# Shaping an antibody against a core-binding domain

The target, a core-binding (CB) domain-containing protein from Actinocatenispora sera: MFRDYAEQWMRGQTFDESTRESVEYRVRKHLYPMLGDRPLSKINPGLIRDWDRSLYDVLSASTRSVVFAHLRAILGAAVDDEKIVKNPCTARSVRQPRH

The starting antibody Fv: VH: DVQLQESGPSLVKPSQTLSLTCSVTGDSISRGWWSWIRKFPGNRLEYMGYVYSTGSALYNPSLKSRISITRDTSKNQYYLDLNSVTTEDTATYYCANSDLDYWGQGTLVTVSA VL: DIVLTQSPATLSVTPGNSVSLSCRASQSVDGNLHWYQQKSHESPRLLIKYISERESGIPSRFRGRGRGTRFRLSINSVETEDFGMYFCQQDLEFPPTFGGGTKLEIK

Here is the predicted structure of the unmutated complex.
């Protein structure tokens, strides 16, 4: 599940304490409600667009950009670990929020 | 229908450890995160921290040298330990779910010699 | 930490009149501003989430508005059951923080 991998990824990072606290809070608060219980292989570009849309009225563009960057980093690591073949965050139909 | 209930002593002496239990029914604490909040005399609310479903915890920096939040998923309970209390820790303590839309009834803990 | 400043500290009102409670944040909280009611001897009750979304079962006389750093809770035609404490709360950044509260009391 995405949740299990993301928690492992966060434990493996060399964040300072304040960065770790912020990243963990954002990941748990904004990624897990829609994505946490999905298998990594089922997180496709369509689901990422739905997830991004769900945050549009809740978060500013700058905050959405930060949260999106966390998702891209986690799924990029999943590619490196051979858990998935390609990062769905890089699909042409998926755009990182700009402010 | 999530229900949370705090339990523990209502009186603690200074320098001791304040220990509380939150019993959860209607949901599993193996999912999401589970919070402790306190309300001081004079109506100031302070978010203390949470324990996440994996057992990891995140604490308010104002408390992190003294606080521990843990869980026992087999009992569907989670716990607050606050070390080295002073009279300034006198408050009503609440447990709550991750969205803070379900709260326990609160338990008043008085720290007094 | 993000500081939330509520004003006034106390608001006295005759039932049937309308009031507006203010919450100001020390920095932008985006849309992550929520309102709670707490009556004597009760737990806080979530009224409004995400600035303006009423929680299930909350009467339409409660309305939230605002953006960025300035927020208001309006209560049209205050009823006797509405007296108590009102808190704003942000959860954009950890730790979540609460305002100091506004006491709504009978005039």
């Amino acid at each position: 599940m995405f949740r299990d991998y993301a928690e492992q990824w966060m434990r493996g990072q060399t964040f300072d304490e304040s960065t770790r606290e912020s990243v963990e809070y954002r990941v748990r608060k904004h990624l897990y409600p829609m994505l946490g219980d999905r298998p990594l292989s089922k997180i496709n570009p369509g689901l990422i667009r739905d997830w991004d849309r769900s945050l549009y009225d809740v978060l500013s563009a700058s905050t959405r950009s930060v949260v999106f960057a966390h998702l891209r980093a986690i799924l990029g690591a999943a590619v490196d670990d051979e858990k998935i073949v390609k990062n769905p965050c890089t699909a042409r139909s998926v755009r990182q929020p700009r402010h | 229908d999530v229900q949370l209930q705090e339990s523990g002593p209502s009186l603690v002496k200074p320098s001791q450890t304040l220990s509380l239990t939150c019993s959860v029914t209607g949901d599993s604490i193996s999912r999401g995160w589970w919070s402790w909040i306190r309300k001081f005399p004079g109506n100031r609310l302070e978010y203390m921290g949470y324990v996440y479903s994996t057992g990891s915890a995140l604490y308010n920096p104002s408390l992190k040298s003294r606080i521990s939040i843990t869980r026992d998923t087999s009992k569907n309970q989670y716990y607050l330990d606050l070390n080295s209390v002073t009279t300034e820790d006198t408050a009503t303590y609440y447990c709550a779910n991750s969205d803070l839309d379900y709260w326990g009834q609160g338990t008043l803990v008085t720290v007094s010699a | 930490d993000i500081v939330l400043t509520q004003s006034p500290a106390t608001l006295s009102v005759t039932p049937g009149n309308s009031v507006s409670l203010s919450c100001r944040a020390s920095q932008s909280v985006d849309g992550n501003l929520h309102w709670y009611q707490q009556k004597s001897h009760e737990s806080p009750r979530l009224l409004i989430k995400y600035i303006s979304e009423r929680e299930s079962g909350i009467p339409s006389r409660f309305r939230g508005r605002g953006r960025g750093t300035r927020f208001r809770l309006s209560i049209n035609s205050v009823e006797t059951e509405d007296f108590g404490m009102y808190f704003c709360q942000q959860d954009l950044e950890f730790p979540p923080t609460f305002g100091g509260g506004t006491k709504l009391e009978i005039k």

The site comprises target helix residues R3, E7, E17, E21, E24, Y25, R28, K29, Y32, D57, V58 and T63, and loop residues L59 and S60. Binder residues carry HC (heavy chain) or LC (light chain), while unprefixed residues are the target's. Numbering runs sequentially along each chain, with no antibody scheme applied.

All structures and effects here come from computation, and none has been measured. Each variant is built on, and compared with, the current lead. At first that is the starting design, which the modelling cannot place reliably on the target.

## Across CDR-H2 and the light-chain loops

HC L58S and LC D30T replace residues with no dependable contacts. Would you expect this variant to bind less well than the start? No, comparable binding is predicted. The placement stays uncertain, so contacts offer no explanation, and neither mutation is kept.

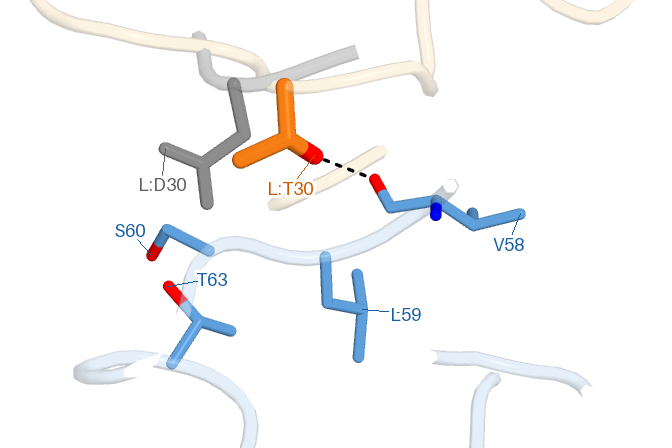
LC D30T near V58, L59, S60 and T63, with the old side chain gray, the new one orange and target residues blue. The close-ups each come from a single predicted structure, whose polar contacts are dashed; the text follows the consensus of the predictions, so the two can differ.

HC L58Q and LC G31N also replace residues without known partners. A colleague suspects they weaken predicted binding; do you agree? Predicted binding is in fact stronger, and this variant becomes the current lead. The complex now has a defined pose: HC Q58 hydrogen-bonds to the E21 backbone, while LC N31 bonds to the D57 backbone and rests against V58. The amides plausibly anchor separate parts of the site, though their contributions cannot be told apart.

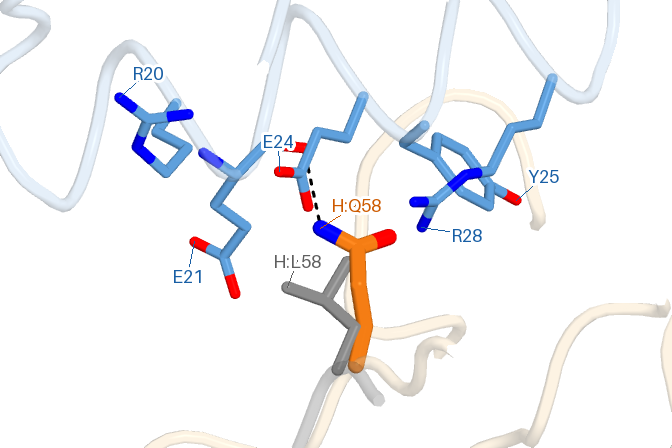
HC L58Q with R20, E21, E24, Y25 and R28.

Suppose LC N31D/P96Y alters that D57 and V58 contact, along with a proline that grazes Y25. Would the modelled binder be poorer? Yes, far poorer in the prediction, and the pose becomes uncertain again. Aspartate lacks asparagine's side-chain hydrogen-bond donor and brings negative charge near D57, while tyrosine may crowd the proline's space. Either could be responsible.

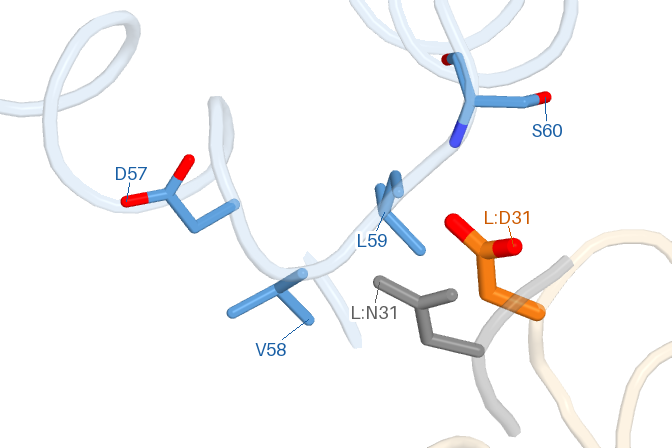
LC N31D with D57, V58, L59 and S60.

## CDR-H2 and the surface around R28

HC Y52 hydrogen-bonds to R3 and lies against R3, R28 and Y32. How would you characterise HC Y52V? It is neutral: predicted binding is about the same, so the lead stands. Valine keeps only the R28 contact, and HC Q58 loses its bond to E21. Apparently the tyrosine's extra contacts bring little net benefit.

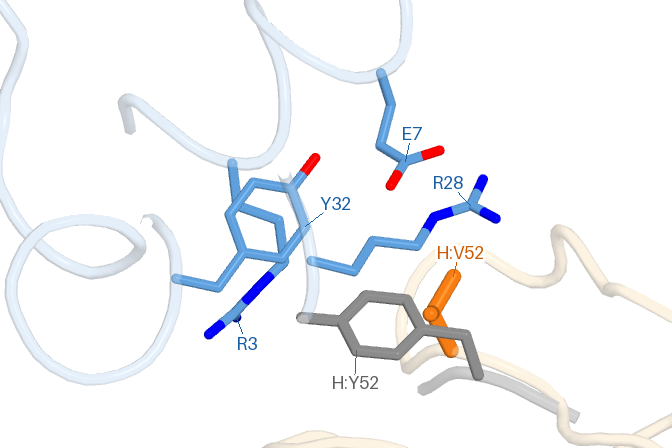
HC Y52V with R3, E7, R28 and Y32.

HC Y52M replaces the same tyrosine beside R3, R28 and Y32. Is this variant predicted to bind less well? No, much better binding is expected, and this is the new lead. Methionine lies against R28 and Y32 without the hydrogen bond to R3, and LC D30 loses contact with L59. Contacts alone do not explain the gain. Perhaps the flexible chain reaches further than valine and fits more easily than a rigid ring.

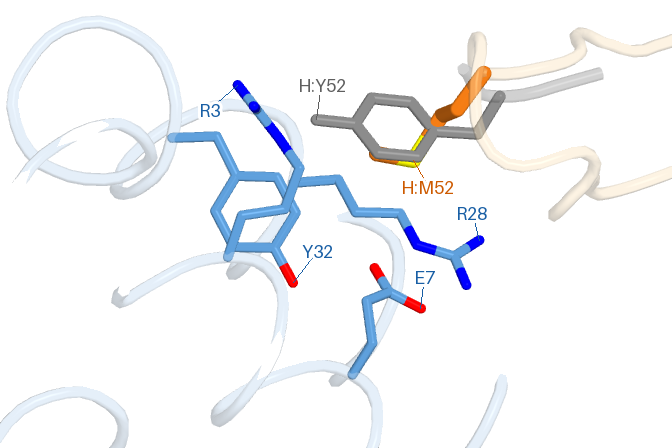
HC Y52M with R3, E7, R28 and Y32.

HC S53Y enlarges a serine that has no consistent partner on the target. Is my colleague right to think computed binding suffers? Yes, the modelled binding is weaker, and serine stays. Tyrosine reaches R3 and hydrogen-bonds to D4, but accommodating a ring among these charged residues may cost more than it returns.

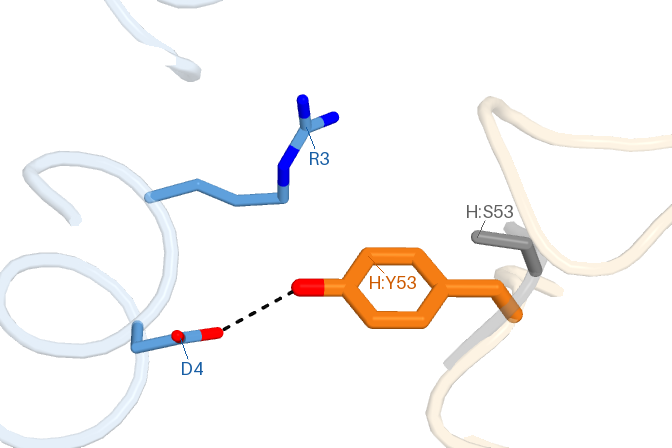
HC S53Y with R3 and D4.

HC Y50 lies against R28 and hydrogen-bonds to it, and HC Q58 bonds to the E21 backbone. If HC Y50E/Q58L were present, would a poorer binder be expected? Yes, a far poorer one is predicted, with no reliable pose. Glutamate might seem a natural partner for arginine, but it lacks the ring's broad surface, and leucine's side chain cannot hydrogen-bond. The loss cannot be assigned to one mutation.

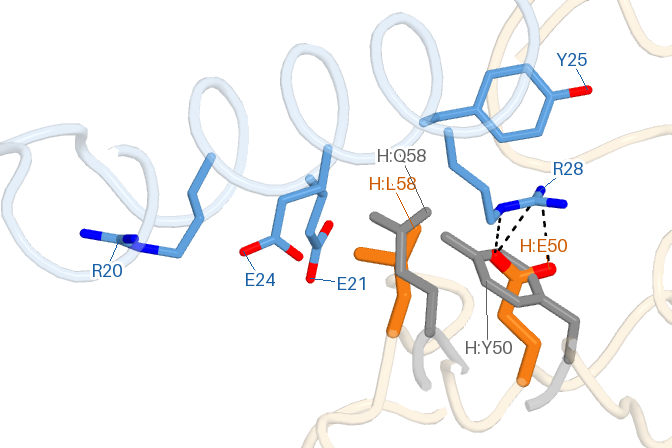
HC Y50E/Q58L with R20, E21, E24, Y25 and R28.

## Around Y25 and K29

LC F94 in CDR-L3 sits against E21 and Y25. What is the effect of LC F94V? It is strongly unfavourable, with much weaker computed binding. Valine touches the same residues, while HC Q58 gains a hydrogen bond to E24 and LC P96 settles against Y25. These contacts do not account for the drop, but a ring probably covers this patch more fully.

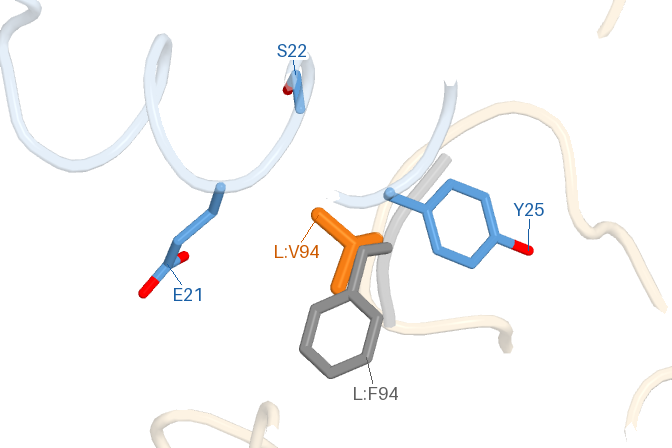
LC F94V with E21, S22 and Y25.

HC W33 in CDR-H1 spans Y25, R28 and K29. Would you expect HC W33F to bind less well? No, similar binding is predicted, and the lead keeps its tryptophan. Phenylalanine gives up Y25 but still meets R28 and K29, suggesting that an aromatic face against these long, positively charged side chains is what matters most.

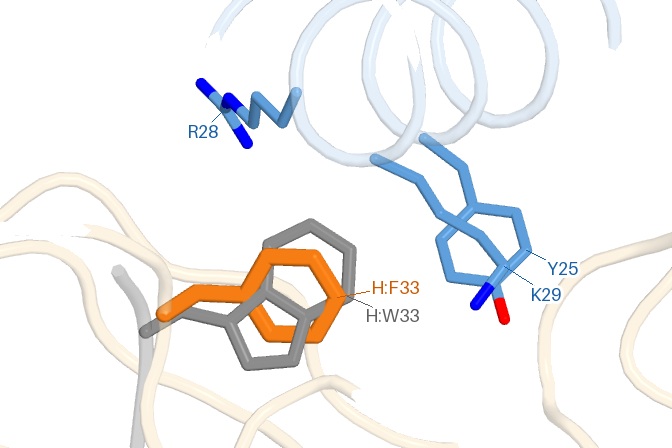
HC W33F with Y25, R28 and K29.

LC N32 only brushes K29 and L59. My colleague believes LC N32T is predicted to bind more poorly; what is your opinion? The prediction says it binds more strongly, making it the current lead. Threonine itself only brushes V58 and L59. However, LC D30 regains L59, and LC N31 now lies against D57 and forms a backbone-to-backbone hydrogen bond with V58. The benefit seems indirect, arising from a better-seated CDR-L1.

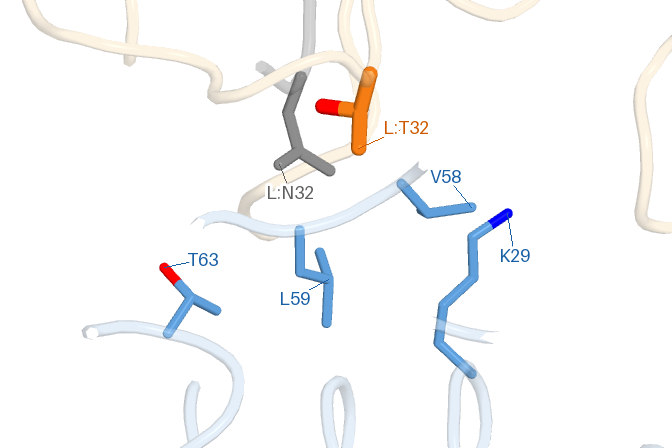
LC N32T with K29, V58, L59 and T63.

Suppose HC W33S replaces the tryptophan lying across Y25, R28 and K29. Does the modelled binder become poorer? Yes, its predicted binding falls sharply. Serine makes no lasting contact, and HC M52 trades a contact with R3, present in this lead, for one with E7. Since phenylalanine is tolerated, the likely cause is the missing ring.

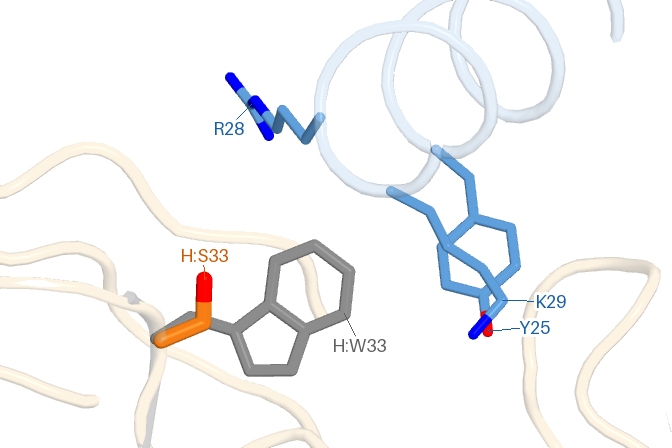
HC W33S with Y25, R28 and K29.

## CDR-L1 and CDR-L3

LC D30 now rests against L59 and S60, and hydrogen-bonds to T63 and to both the side chain and backbone of S60. How would you describe the effect of LC D30T? It is highly unfavourable in the model. Threonine merely skims S60, S62 and T63, and LC N31 shifts from D57 toward L59 and S60. The carboxylate appears to hold the loop in register by accepting hydrogen bonds. This mutation's earlier, neutral appearance was probably uninformative because that design had no settled pose.

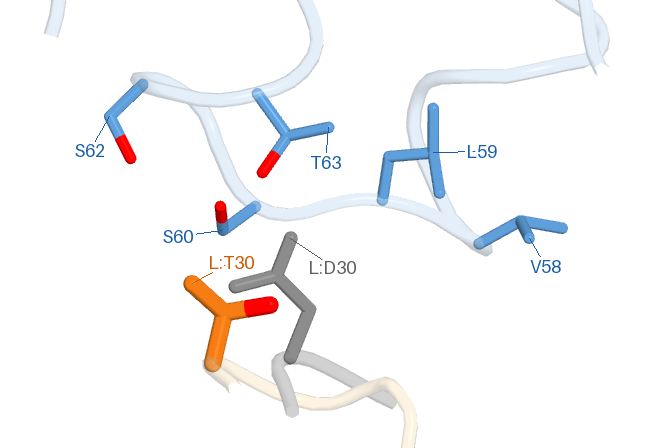
LC D30T with V58, L59, S60, S62 and T63.

LC N31 touches and hydrogen-bonds to D57 and V58, while LC L92 lightly meets Y25, L59 and T63. Would LC N31W/L92R be expected to bind less well than the current lead? Yes, its predicted binding is much weaker. Tryptophan spreads from D57 to S60 and keeps the V58 backbone bond, arginine bonds to T63, and LC T32 moves against V58. Yet the bond to D57 disappears, as does HC M52's contact with R3. Either bulky replacement could be disturbing the fit.

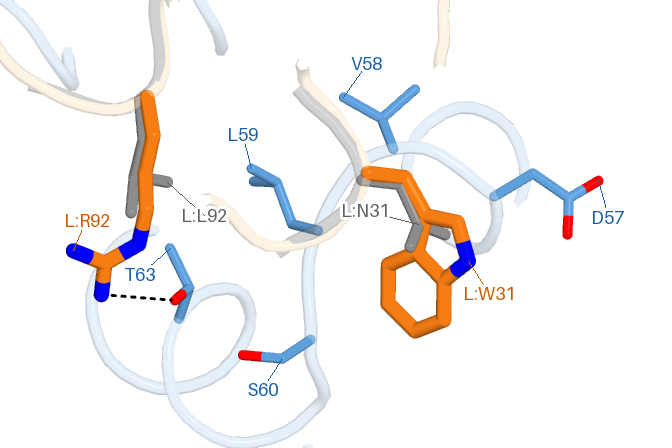
LC N31W/L92R with D57, V58, L59, S60 and T63.

LC E93 grazes Y25, and LC F94 sits against E21 and Y25. Is it true, as a colleague suggests, that LC E93Y/F94L is predicted to bind more poorly? Yes, far more poorly by prediction, and the pose is no longer dependable. Losing the ring at LC 94 would fit the valine result, although the new tyrosine may also contribute.

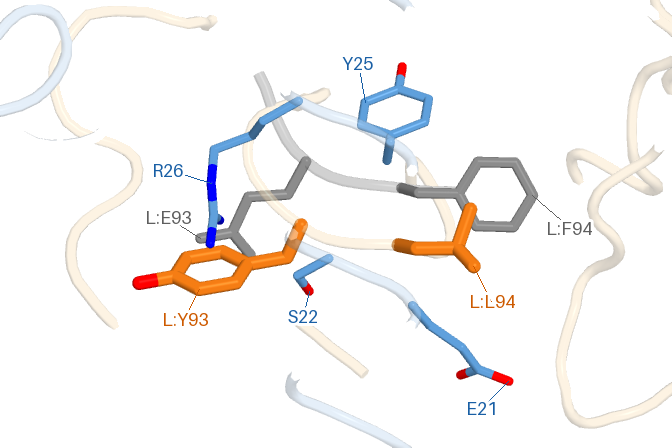
LC E93Y/F94L with E21, S22, Y25 and R26.

## From CDR-H2 across to CDR-L3

HC S56 makes only faint contact with E7 and R28. With HC S56Y, would the modelled binder be poorer? Yes, the computed binding declines. Tyrosine lies against E7 and R11 and hydrogen-bonds to R11, so the contacts do not explain the loss. As at HC 53, a small residue may suit this charged edge better.

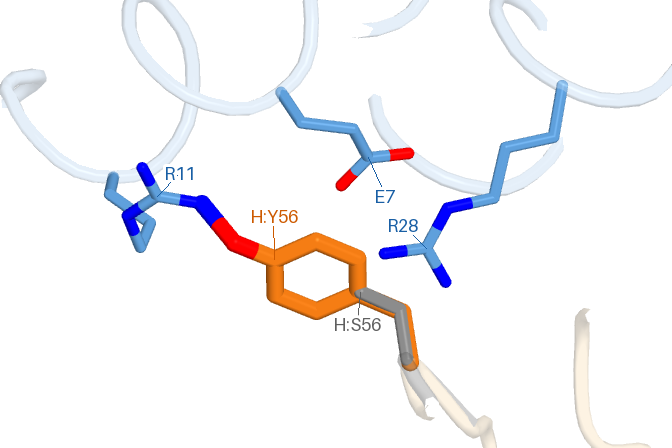
HC S56Y with E7, R11 and R28.

HC A57 just reaches R28. How would you characterise HC A57Y? It is favourable: predicted binding improves, and the variant takes the lead. The backbone of HC Y57 hydrogen-bonds to R28, HC S56 bonds to E7 and HC Q58 meets Y25, while HC M52 leaves R3. Because the tyrosine's own bond uses its backbone, the ring probably helps by positioning the loop.

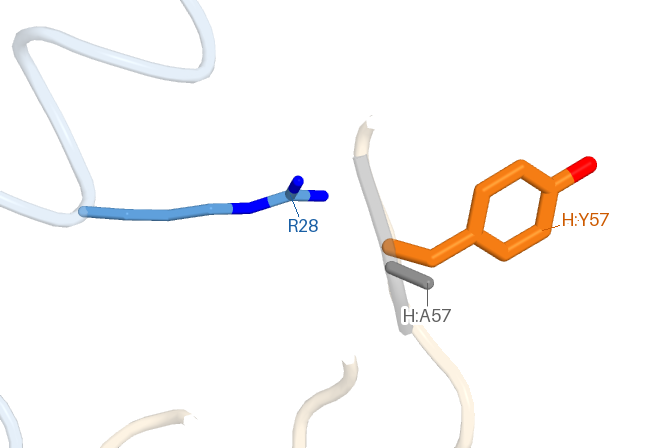
HC A57Y with R28.

HC M52 lies against R28 and Y32, while HC Q58 bonds to the E21 backbone and touches Y25. Would you expect HC M52Y/Q58L, which restores both starting residues, to bind less well? Yes, the predicted binding is far weaker. Tyrosine recovers its R3 contacts, and leucine touches E21 and Y25 without a hydrogen bond. HC Y57 also loses its bond to R28. This agrees with the earlier preference for methionine, but does not isolate the leucine's effect.

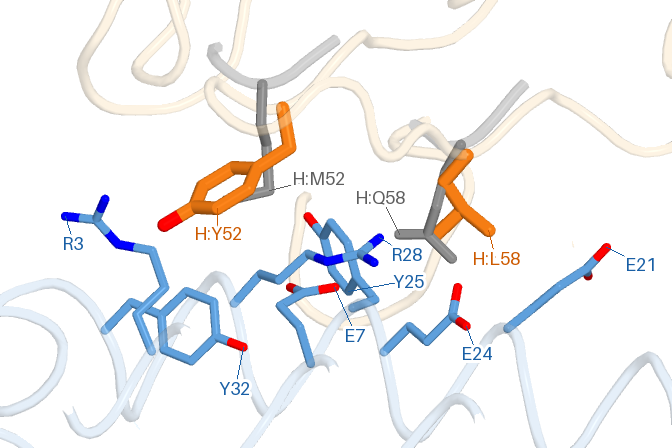
HC M52Y/Q58L with R3, E7, E21, E24, Y25, R28 and Y32.

LC L92 has only light contact with Y25, L59 and T63. Do you share my colleague's view that LC L92G weakens computed binding? The prediction supports my colleague, so leucine stays. Glycine retains just a faint contact with Y25. Leucine may fill space between these target residues, or glycine may make CDR-L3 too flexible.

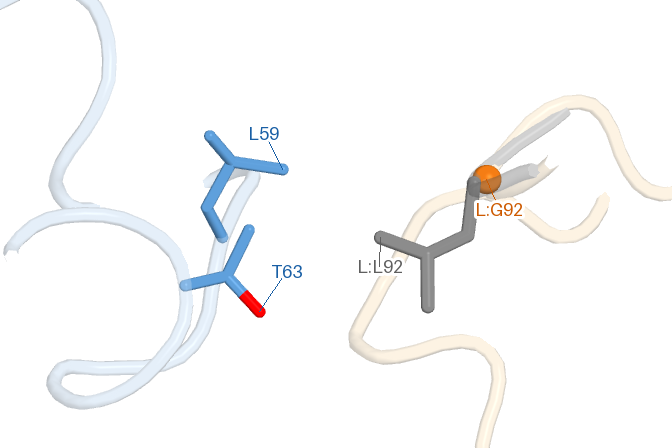
LC L92G with L59 and T63.

## The interface as a whole

The best design carries HC Y52M/A57Y/L58Q and LC G31N/N32T. It is predicted to bind far better than the start, with a confidently modelled interface.

Its sequence is: VH: DVQLQESGPSLVKPSQTLSLTCSVTGDSISRGWWSWIRKFPGNRLEYMGYVMSTGSYQYNPSLKSRISITRDTSKNQYYLDLNSVTTEDTATYYCANSDLDYWGQGTLVTVSA VL: DIVLTQSPATLSVTPGNSVSLSCRASQSVDNTLHWYQQKSHESPRLLIKYISERESGIPSRFRGRGRGTRFRLSINSVETEDFGMYFCQQDLEFPPTFGGGTKLEIK

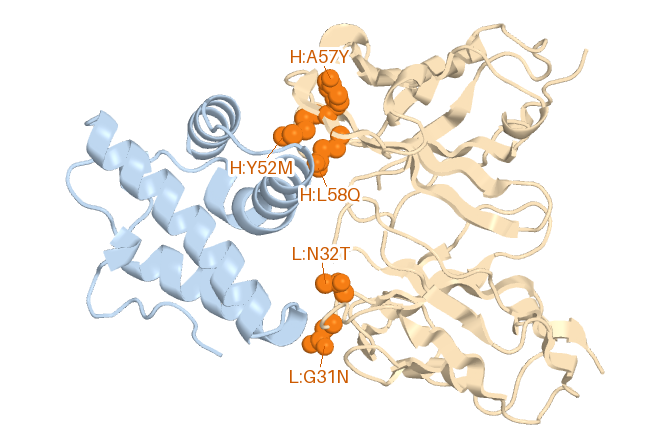
The final complex, with the target pale blue, the binder pale orange and side chains that differ from the start as orange spheres.

Around Y25, R28 and K29, the predictions favor broad contact from an aromatic residue at HC 33, flexible methionine at HC 52 and phenylalanine at LC 94. Tyrosine at HC 57 appears to help position CDR-H2. The design also holds R28 with HC Y50 and the E21 backbone with HC Q58, though neither position is changed alone.

Along D57 to T63, they favor precisely placed hydrogen bonds from aspartate at LC 30 and asparagine at LC 31, supported by threonine at LC 32 and leucine at LC 92. The modelled salt bridges of LC D91 with K29 and HC K64 with E17, and LC Y50's contact with V58, remain untested by mutation.

The predictions disfavor removing the rings at HC 33 or LC 94, putting threonine at LC 30 or glycine at LC 92, and replacing the serines at HC 53 or HC 56 with tyrosine. On this target, they favor side chains that seat the loops well over those that simply reach more residues.